# Nanobody variants against a DUF4065 domain-containing protein

The target was a DUF4065 domain-containing protein from Campylobacterales.

Target sequence: MEILSIVAYFVKNSKIQLTKGRLNKLVYLADWKFSLDYNKQISKINWKFNHYGPYVDDIENSIVNDSLNRFEIVADTTYFGSQKYIIKMKQDLNFSLPNNEEKRVLDLIIELTDELNWTDFINLVYSTYPIKVTSRGDIMDLVKLSKEYKNTKR

Starting nanobody, numbered sequentially along its chain: QVQLQESGGGLVQPGGSLRLSCAASGFTFSKYIIYWVRQAPEKGLEWVSVILDRDGTTYYADSVKGRFTVSRDNAKNTLYLQMNSLKPEDAAQYYCAKLEFSTLFSNDPVRGQGTQVTVSS

In silico complex, binder last:
């Protein structure tokens, strides 16, 4: 699935506004779940474990470079003066639809995370096997790691 | 606390039908996804079917799609699996499981005792 089609699916179907940070983690969780269930990622993202957890620039870069200008990044300020960046869809145009397996995984992620506050959501992300076993600064090969995880959890 | 009890298994001929039930207690049934998994001898758990809480959307494993139908009755705290056109490869112990964010990525979900489905020609 193309990155912007995944982004569109989350933005359309989530009951909450999605920050750039939360969206990054949602796509990570979907790729991890799909790797566990189907031995491949939904996206082609090469995930990295960095200072901010599972994070890549690919999602923001795809939005910024979208020739159809279908999304916008809206800056907002929290109560304590911190910045957050909300991803909003401007046009629902020319996105690919997920197949049945992709849709199941995306819907499960949305169903289970929409009601989580940020703290509980981040605890879910950091409890995942790739985060637990990958050194900071390294690439997380989710497909390879999913095979390792299943072998240790018989 | 959480209790799941599967029933409705049995012996059928190929092409036959069975209806499985999963009775739930010890939690607010309508607030959680409950789903079906199965285990054949010497195999791991295989995901079978789920019905989402928010809109009733259903998903099926490719091996059962078009033959199995999942449904839920929140008034009875019960999940159902209607199994039609049963094949020998459907023979397994069938379980229902509660899906939680803490176990979303687990290969070993909390489940009931199971009910045996046997398909014999």
């Amino acid at each position: 699935m193309e990155i912007l089609s995944i982004v569109a699916y989350f933005v359309k179907n989530s009951k909450i506004q999605l920050t750039k940070g939360r969206l990054n983690k949602l796509v990570y969780l979907a790729d991890w779940k799909f790797s566990l269930d189907y031995n491949k990622q939904i996206s082609k993202i090469n995930w990295k474990f960095n200072h901010y957890g599972p994070y890549v620039d690919d999602i923001e870069n795809s939005i910024v470079n979208d020739s159809l200008n279908r999304f916008e990044i809206v800056a907002d300020t929290t109560y304590f003066g911190s910045q957050k960046y909300i991803i909003k869809m401007k046009q629902d145009l020319n996105f690919s639809l997920p197949n049945n397996e992709e849709k199941r995984v995306l819907d499960l992620i949305i169903e289970l995370t929409d009601e989580l506050n940020w703290t509980d959501f981040i605890n879910l992300v950091y409890s995942t096997y790739p985060i637990k076993v990958t050194s900071r600064g390294d690439i997380m090969d989710l497909v390879k790691l999913s095979k390792e995880y299943k072998n240790t959890k018989r | 606390q959480v209790q799941l009890q599967e029933s409705g298994g049995g012996l059928v001929q190929p092409g036959g039908s069975l209806r499985l039930s999963c009775a739930a207690s010890g939690f607010t049934f309508s607030k959680y996804i409950i789903y079906w998994v199965r285990q054949a001898p010497e195999k791991g758990l295989e995901w079978v079917s789920v019905i989402l809480d928010r809109d009733g959307t259903t998903y099926y494993a490719d091996s059962v799609k078009g033959r199995f139908t999942v449904s839920r009755d929140n008034a009875k705290n019960t999940l159902y699996l209607q199994m039609n056109s049963l094949k020998p490869e459907d023979a397994a112990q069938y379980y229902c499981a509660k899906l939680e964010f803490s176990t979303l990525f687990s290969n070993d979900p909390v489940r009931g005792q199971g009910t045996q489905v046997t398909v014999s020609s």

All structures and binding outcomes here were computed, and none was measured.

## Round 1: R54H

In the starting template, R54 of CDR2 formed a salt bridge with target D107 and a backbone hydrogen bond to target E111. Histidine was predicted to impair binding and was not kept. Its placement was uncertain, but a shorter, mostly neutral side chain probably served this acidic patch less well.

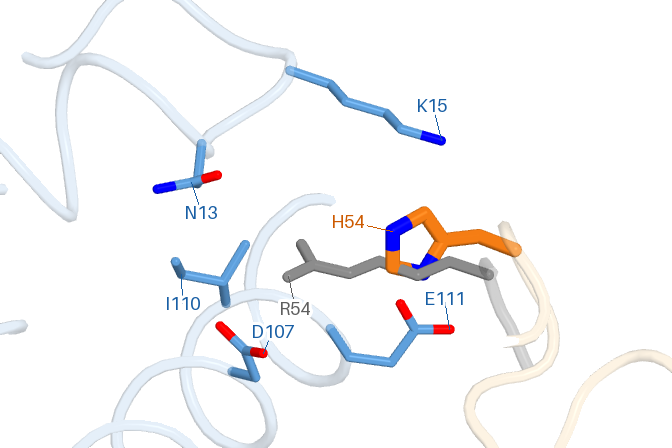
R54H near D107 and E111, with the old side chain in gray, the new one in orange and target residues in blue. Dashes in these pictures mark polar contacts in a single prediction; the text follows the consensus of the predictions, so the two can differ.

## Round 2: N107L

N107 of CDR3 only grazed target Y149 and K150. Leucine was predicted to improve binding and entered the template. It lay against both residues and target K153, probably sheltering their nonpolar portions. Other binder residues gained contacts with target L108, I109 and L112.

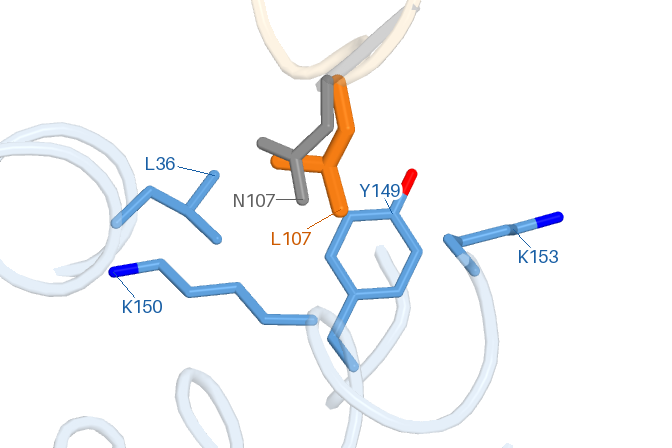
N107L beside target Y149, K150 and K153.

## Round 3: L52Y

L52 of CDR2 rested against target D107. Predicted affinity was lower with tyrosine, so leucine stayed. The tyrosine reached target L108 and hydrogen-bonded to the backbone of target R104, but binder V50 and L104 lost contacts, suggesting that its bulk disturbed the surrounding fit.

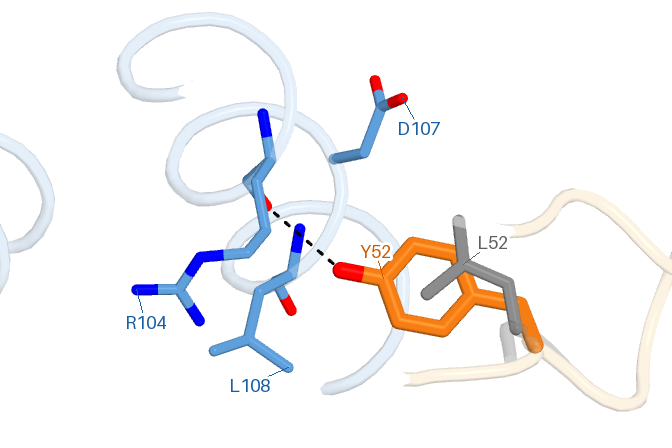
L52Y with target R104, D107 and L108.

## Round 4: R54H

In the template carrying L107, binder R54 formed a salt bridge with target E111, near the like charge of target K15. Histidine again came out behind in the prediction and was dropped. It hydrogen-bonded to E111, apparently an inadequate substitute for the charge pair.

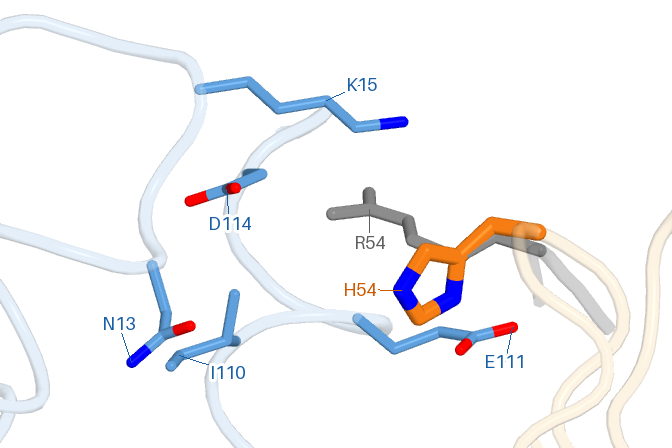
R54H among target K15, E111 and D114.

## Round 5: L107E

Binder L107 lay against target Y149, K150 and K153. Glutamate was predicted to diminish binding greatly, and leucine remained. The acid touched only K150, without a salt bridge, and hydrophobic contacts elsewhere disappeared. Despite its lysines, this patch seemed to favor a nonpolar partner.

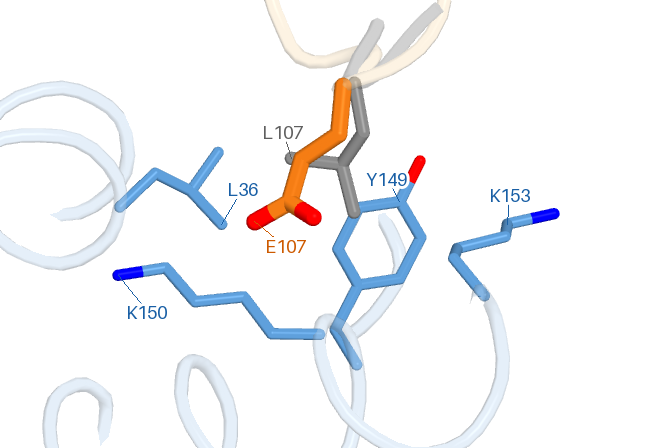
L107E near target Y149, K150 and K153.

## Round 6: R54I

Binder R54 still paired with target E111. With isoleucine, predicted affinity was far lower, leaving the template unchanged. The new residue could not be placed reliably, although a branched hydrocarbon would offer neither arginine's charge nor its reach.

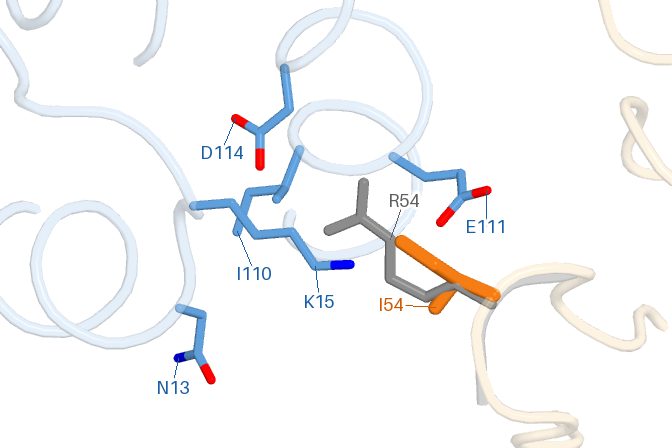
R54I with target K15, E111 and D114.

## Round 7: F105W

F105 of CDR3 sat among target L29, W32, K33, L36, L124 and T128, with a backbone hydrogen bond to target Y149. Tryptophan came out far behind in the prediction and was discarded. It kept the pocket contacts but hydrogen-bonded to target S127 instead of Y149. Binder I33 and L104 lost contacts, so the larger ring may have shifted the nanobody.

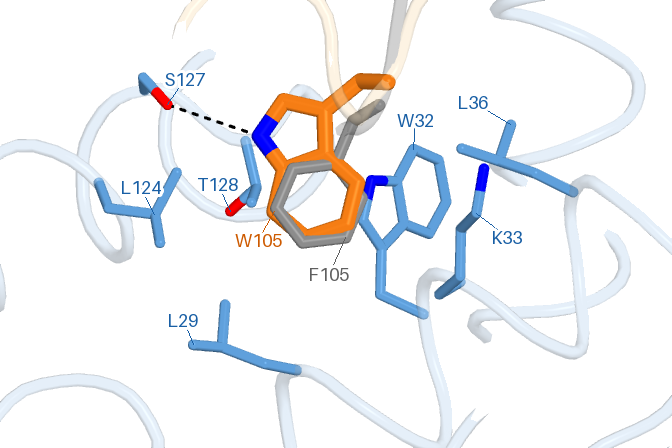
F105W amid target L29, W32, L36, L124 and S127.

## Round 8: F105H

Binder F105 occupied the same largely hydrophobic pocket. Histidine was predicted to impair binding severely, so phenylalanine stayed. No dependable geometry emerged, but a smaller, more polar ring would plausibly fill the pocket poorly.

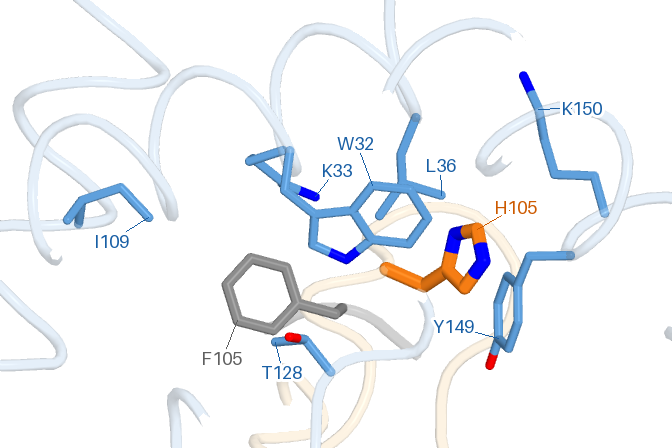
F105H with target W32, K33, L36 and I109.

## Round 9: L99Y

L99 of CDR3 touched target L108 and L112. Tyrosine lowered predicted affinity and was not retained. It met both leucines, while binder R54 traded its salt bridge with target E111 for a hydrogen bond to the target's N13 backbone, and binder L104 left target I109. Accommodating the ring may have unsettled these other sites.

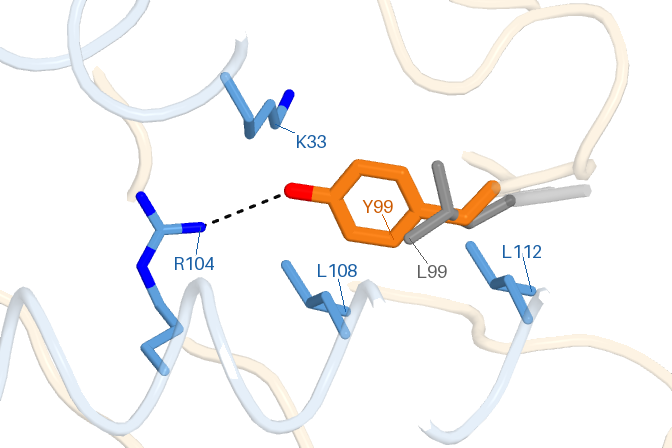
L99Y beside target L108 and L112.

## Round 10: L107F

Binder L107 contacted target Y149, K150 and K153. Phenylalanine was predicted to diminish binding, and the template stood. The ring exchanged K153 for target L36, while binder I33 and L99 lost their contacts with target leucines. Extra bulk here perhaps compromised the fit elsewhere.

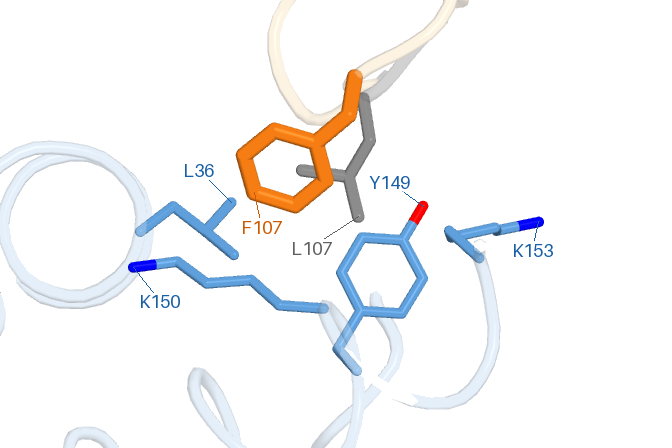
L107F near target L36, Y149 and K150.

## Round 11: D53A

D53 of CDR2 held its negative charge close to target E111. Alanine was predicted to boost binding and joined L107 in the template. Its backbone hydrogen-bonded to E111. Relief of repulsion was the likely benefit, even though binder R54 lost its salt bridge to that glutamate.

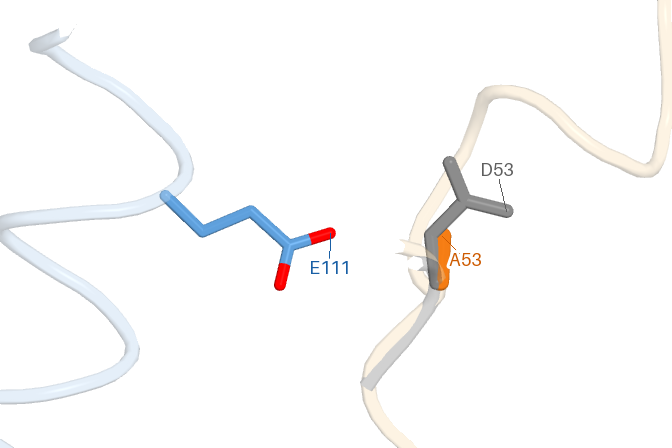
D53A next to target E111.

## Round 12: Y59F

Y59 of CDR2 lay along target K103, R104 and D107, hydrogen-bonding to K103 and D107. Predicted affinity was essentially unchanged with phenylalanine, and the template kept tyrosine. The ring preserved the packing without the hydrogen bonds, suggesting that those bonds gave little net advantage over bonds to water.

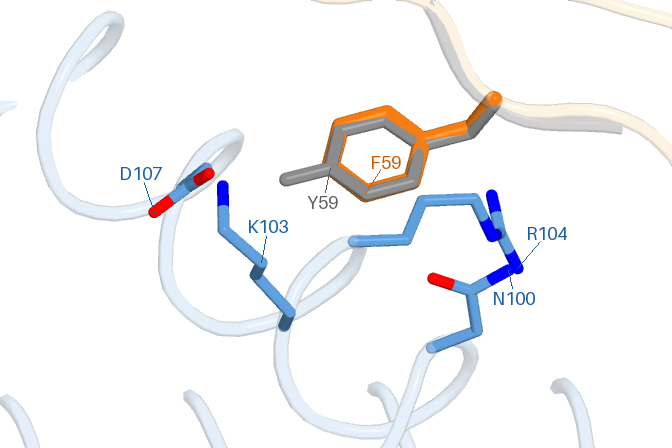
Y59F with target K103, R104 and D107.

## Round 13: L99V

Binder L99 leaned on target L108 and L112. Valine came out behind in the prediction and was set aside. It scarcely reached either leucine, and new contacts elsewhere apparently did not compensate. Together with the tyrosine result, this pointed to a preference for leucine's intermediate size.

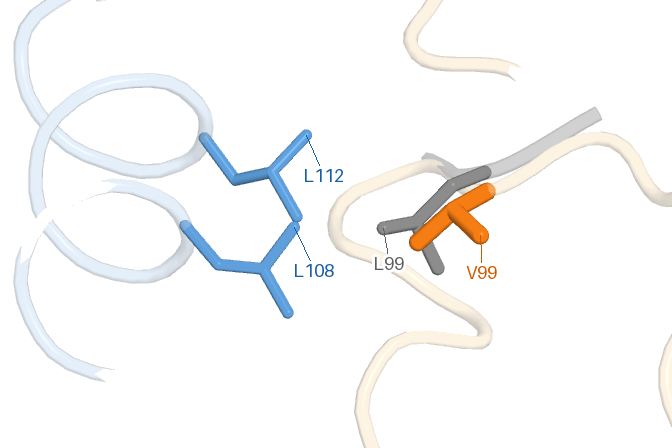
L99V near target L108 and L112.

## Round 14: L104T

L104 of CDR3 nestled against target K33, I109 and L112, with a backbone hydrogen bond to K33. Predicted affinity was much lower with threonine, so leucine remained. The hydrogen bond and L112 contact survived, but packing against K33 and I109 did not. The loss of buried nonpolar surface was probably costly.

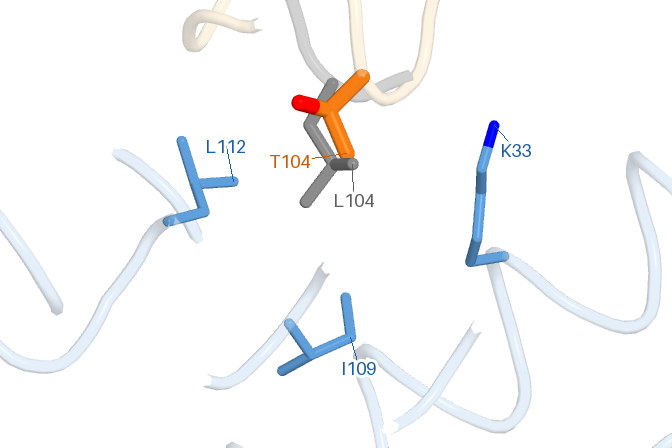
L104T among target K33, I109 and L112.

## Round 15: L107W

In this template, binder L107 touched target Y149 and K150. Tryptophan was predicted to impair binding and was not adopted. It found no lasting target contact, and binder I33 parted from target L112. The indole was probably too large to settle where leucine had.

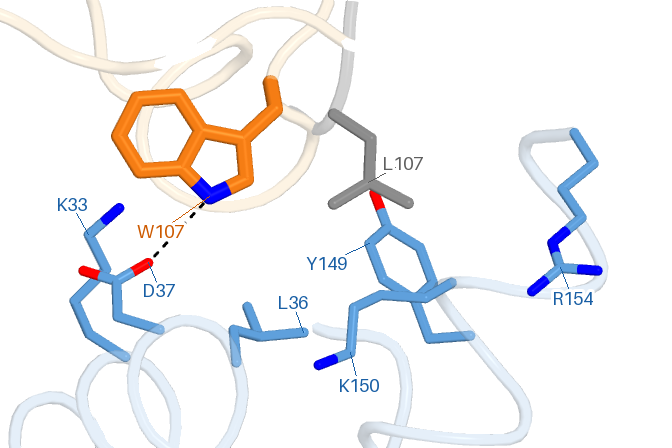
L107W with target L36, Y149 and K150.

## Round 16: V50Y

V50 of CDR2 rested on target R104. Tyrosine came out behind in the prediction, so valine stayed. The new residue added a hydrogen bond to that arginine's backbone and reached target L108. These gains left the outcome unexplained.

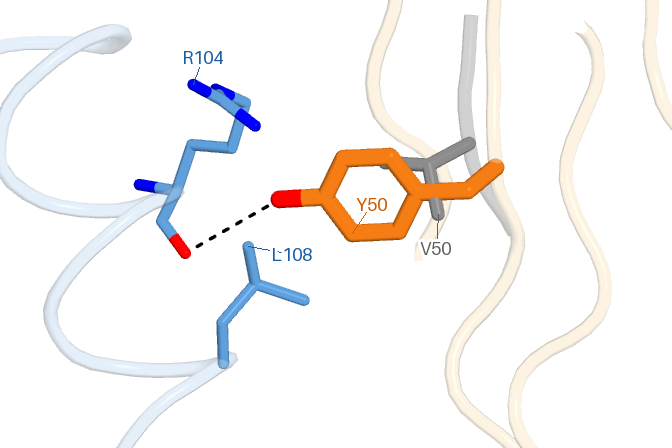
V50Y beside target R104 and L108.

## Round 17: R54D

Binder R54 now touched target K15, E111 and D114, forming a salt bridge with D114. Aspartate was predicted to diminish binding sharply and was rejected. It paired with K15 but lost D114 and brought negative charge close to E111. As with histidine and isoleucine, removing a long cation from this mostly acidic patch was the likely problem.

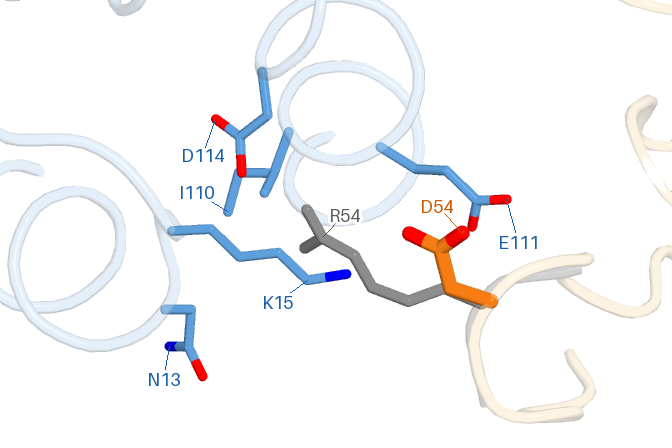
R54D among target K15, E111 and D114.

## Round 18: F101P

F101 of CDR3 contacted target L116. Predicted affinity was higher with proline, which was carried into the template. Its compact ring touched target L112 as well as L116, and its restricted backbone may also have steadied the loop.

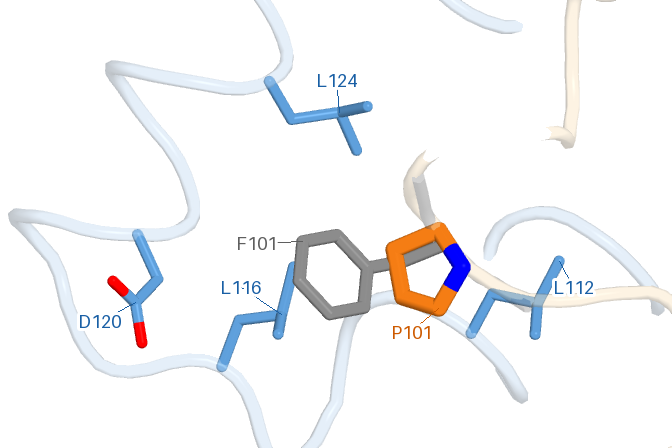
F101P with target L112, L116 and L124.

## The final design: D53A/F101P/N107L

The best design overall came out far ahead of the start in the prediction, and its interface was modelled with confidence.

Final sequence: QVQLQESGGGLVQPGGSLRLSCAASGFTFSKYIIYWVRQAPEKGLEWVSVILARDGTTYYADSVKGRFTVSRDNAKNTLYLQMNSLKPEDAAQYYCAKLEPSTLFSLDPVRGQGTQVTVSS

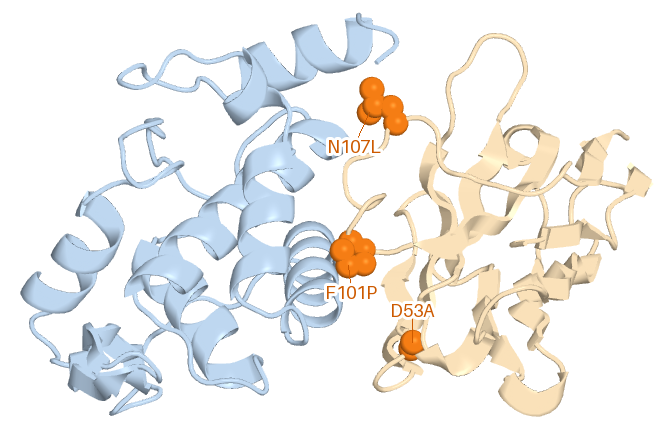
The final complex, with the target in pale blue, the binder in pale orange and side chains that differ from the start as orange spheres.

## What the target wants from a binder

The predictions favored closely fitted nonpolar side chains in CDR3. Phenylalanine at binder position 105 suited the pocket around target W32, and proline at binder position 101 suited target L112 and L116. Leucine was preferred at binder position 99 against target L108 and L112, at 104 against target K33, I109 and L112, and at 107 against target Y149 and K150.

In CDR2, the predictions favored an uncharged alanine at 53 and a long, positive arginine at 54, facing the acidic patch of target E111 and D114. Either tyrosine or phenylalanine served at binder position 59.

The binder features they disfavored were acids at 53, 54 or 107, small or polar replacements at 99, 104 or 105, tryptophan at 105, and aromatic rings at 50, 52, 99 or 107. An added hydrogen bond or contact did not by itself raise predicted affinity, and matching size and charge appeared to matter more.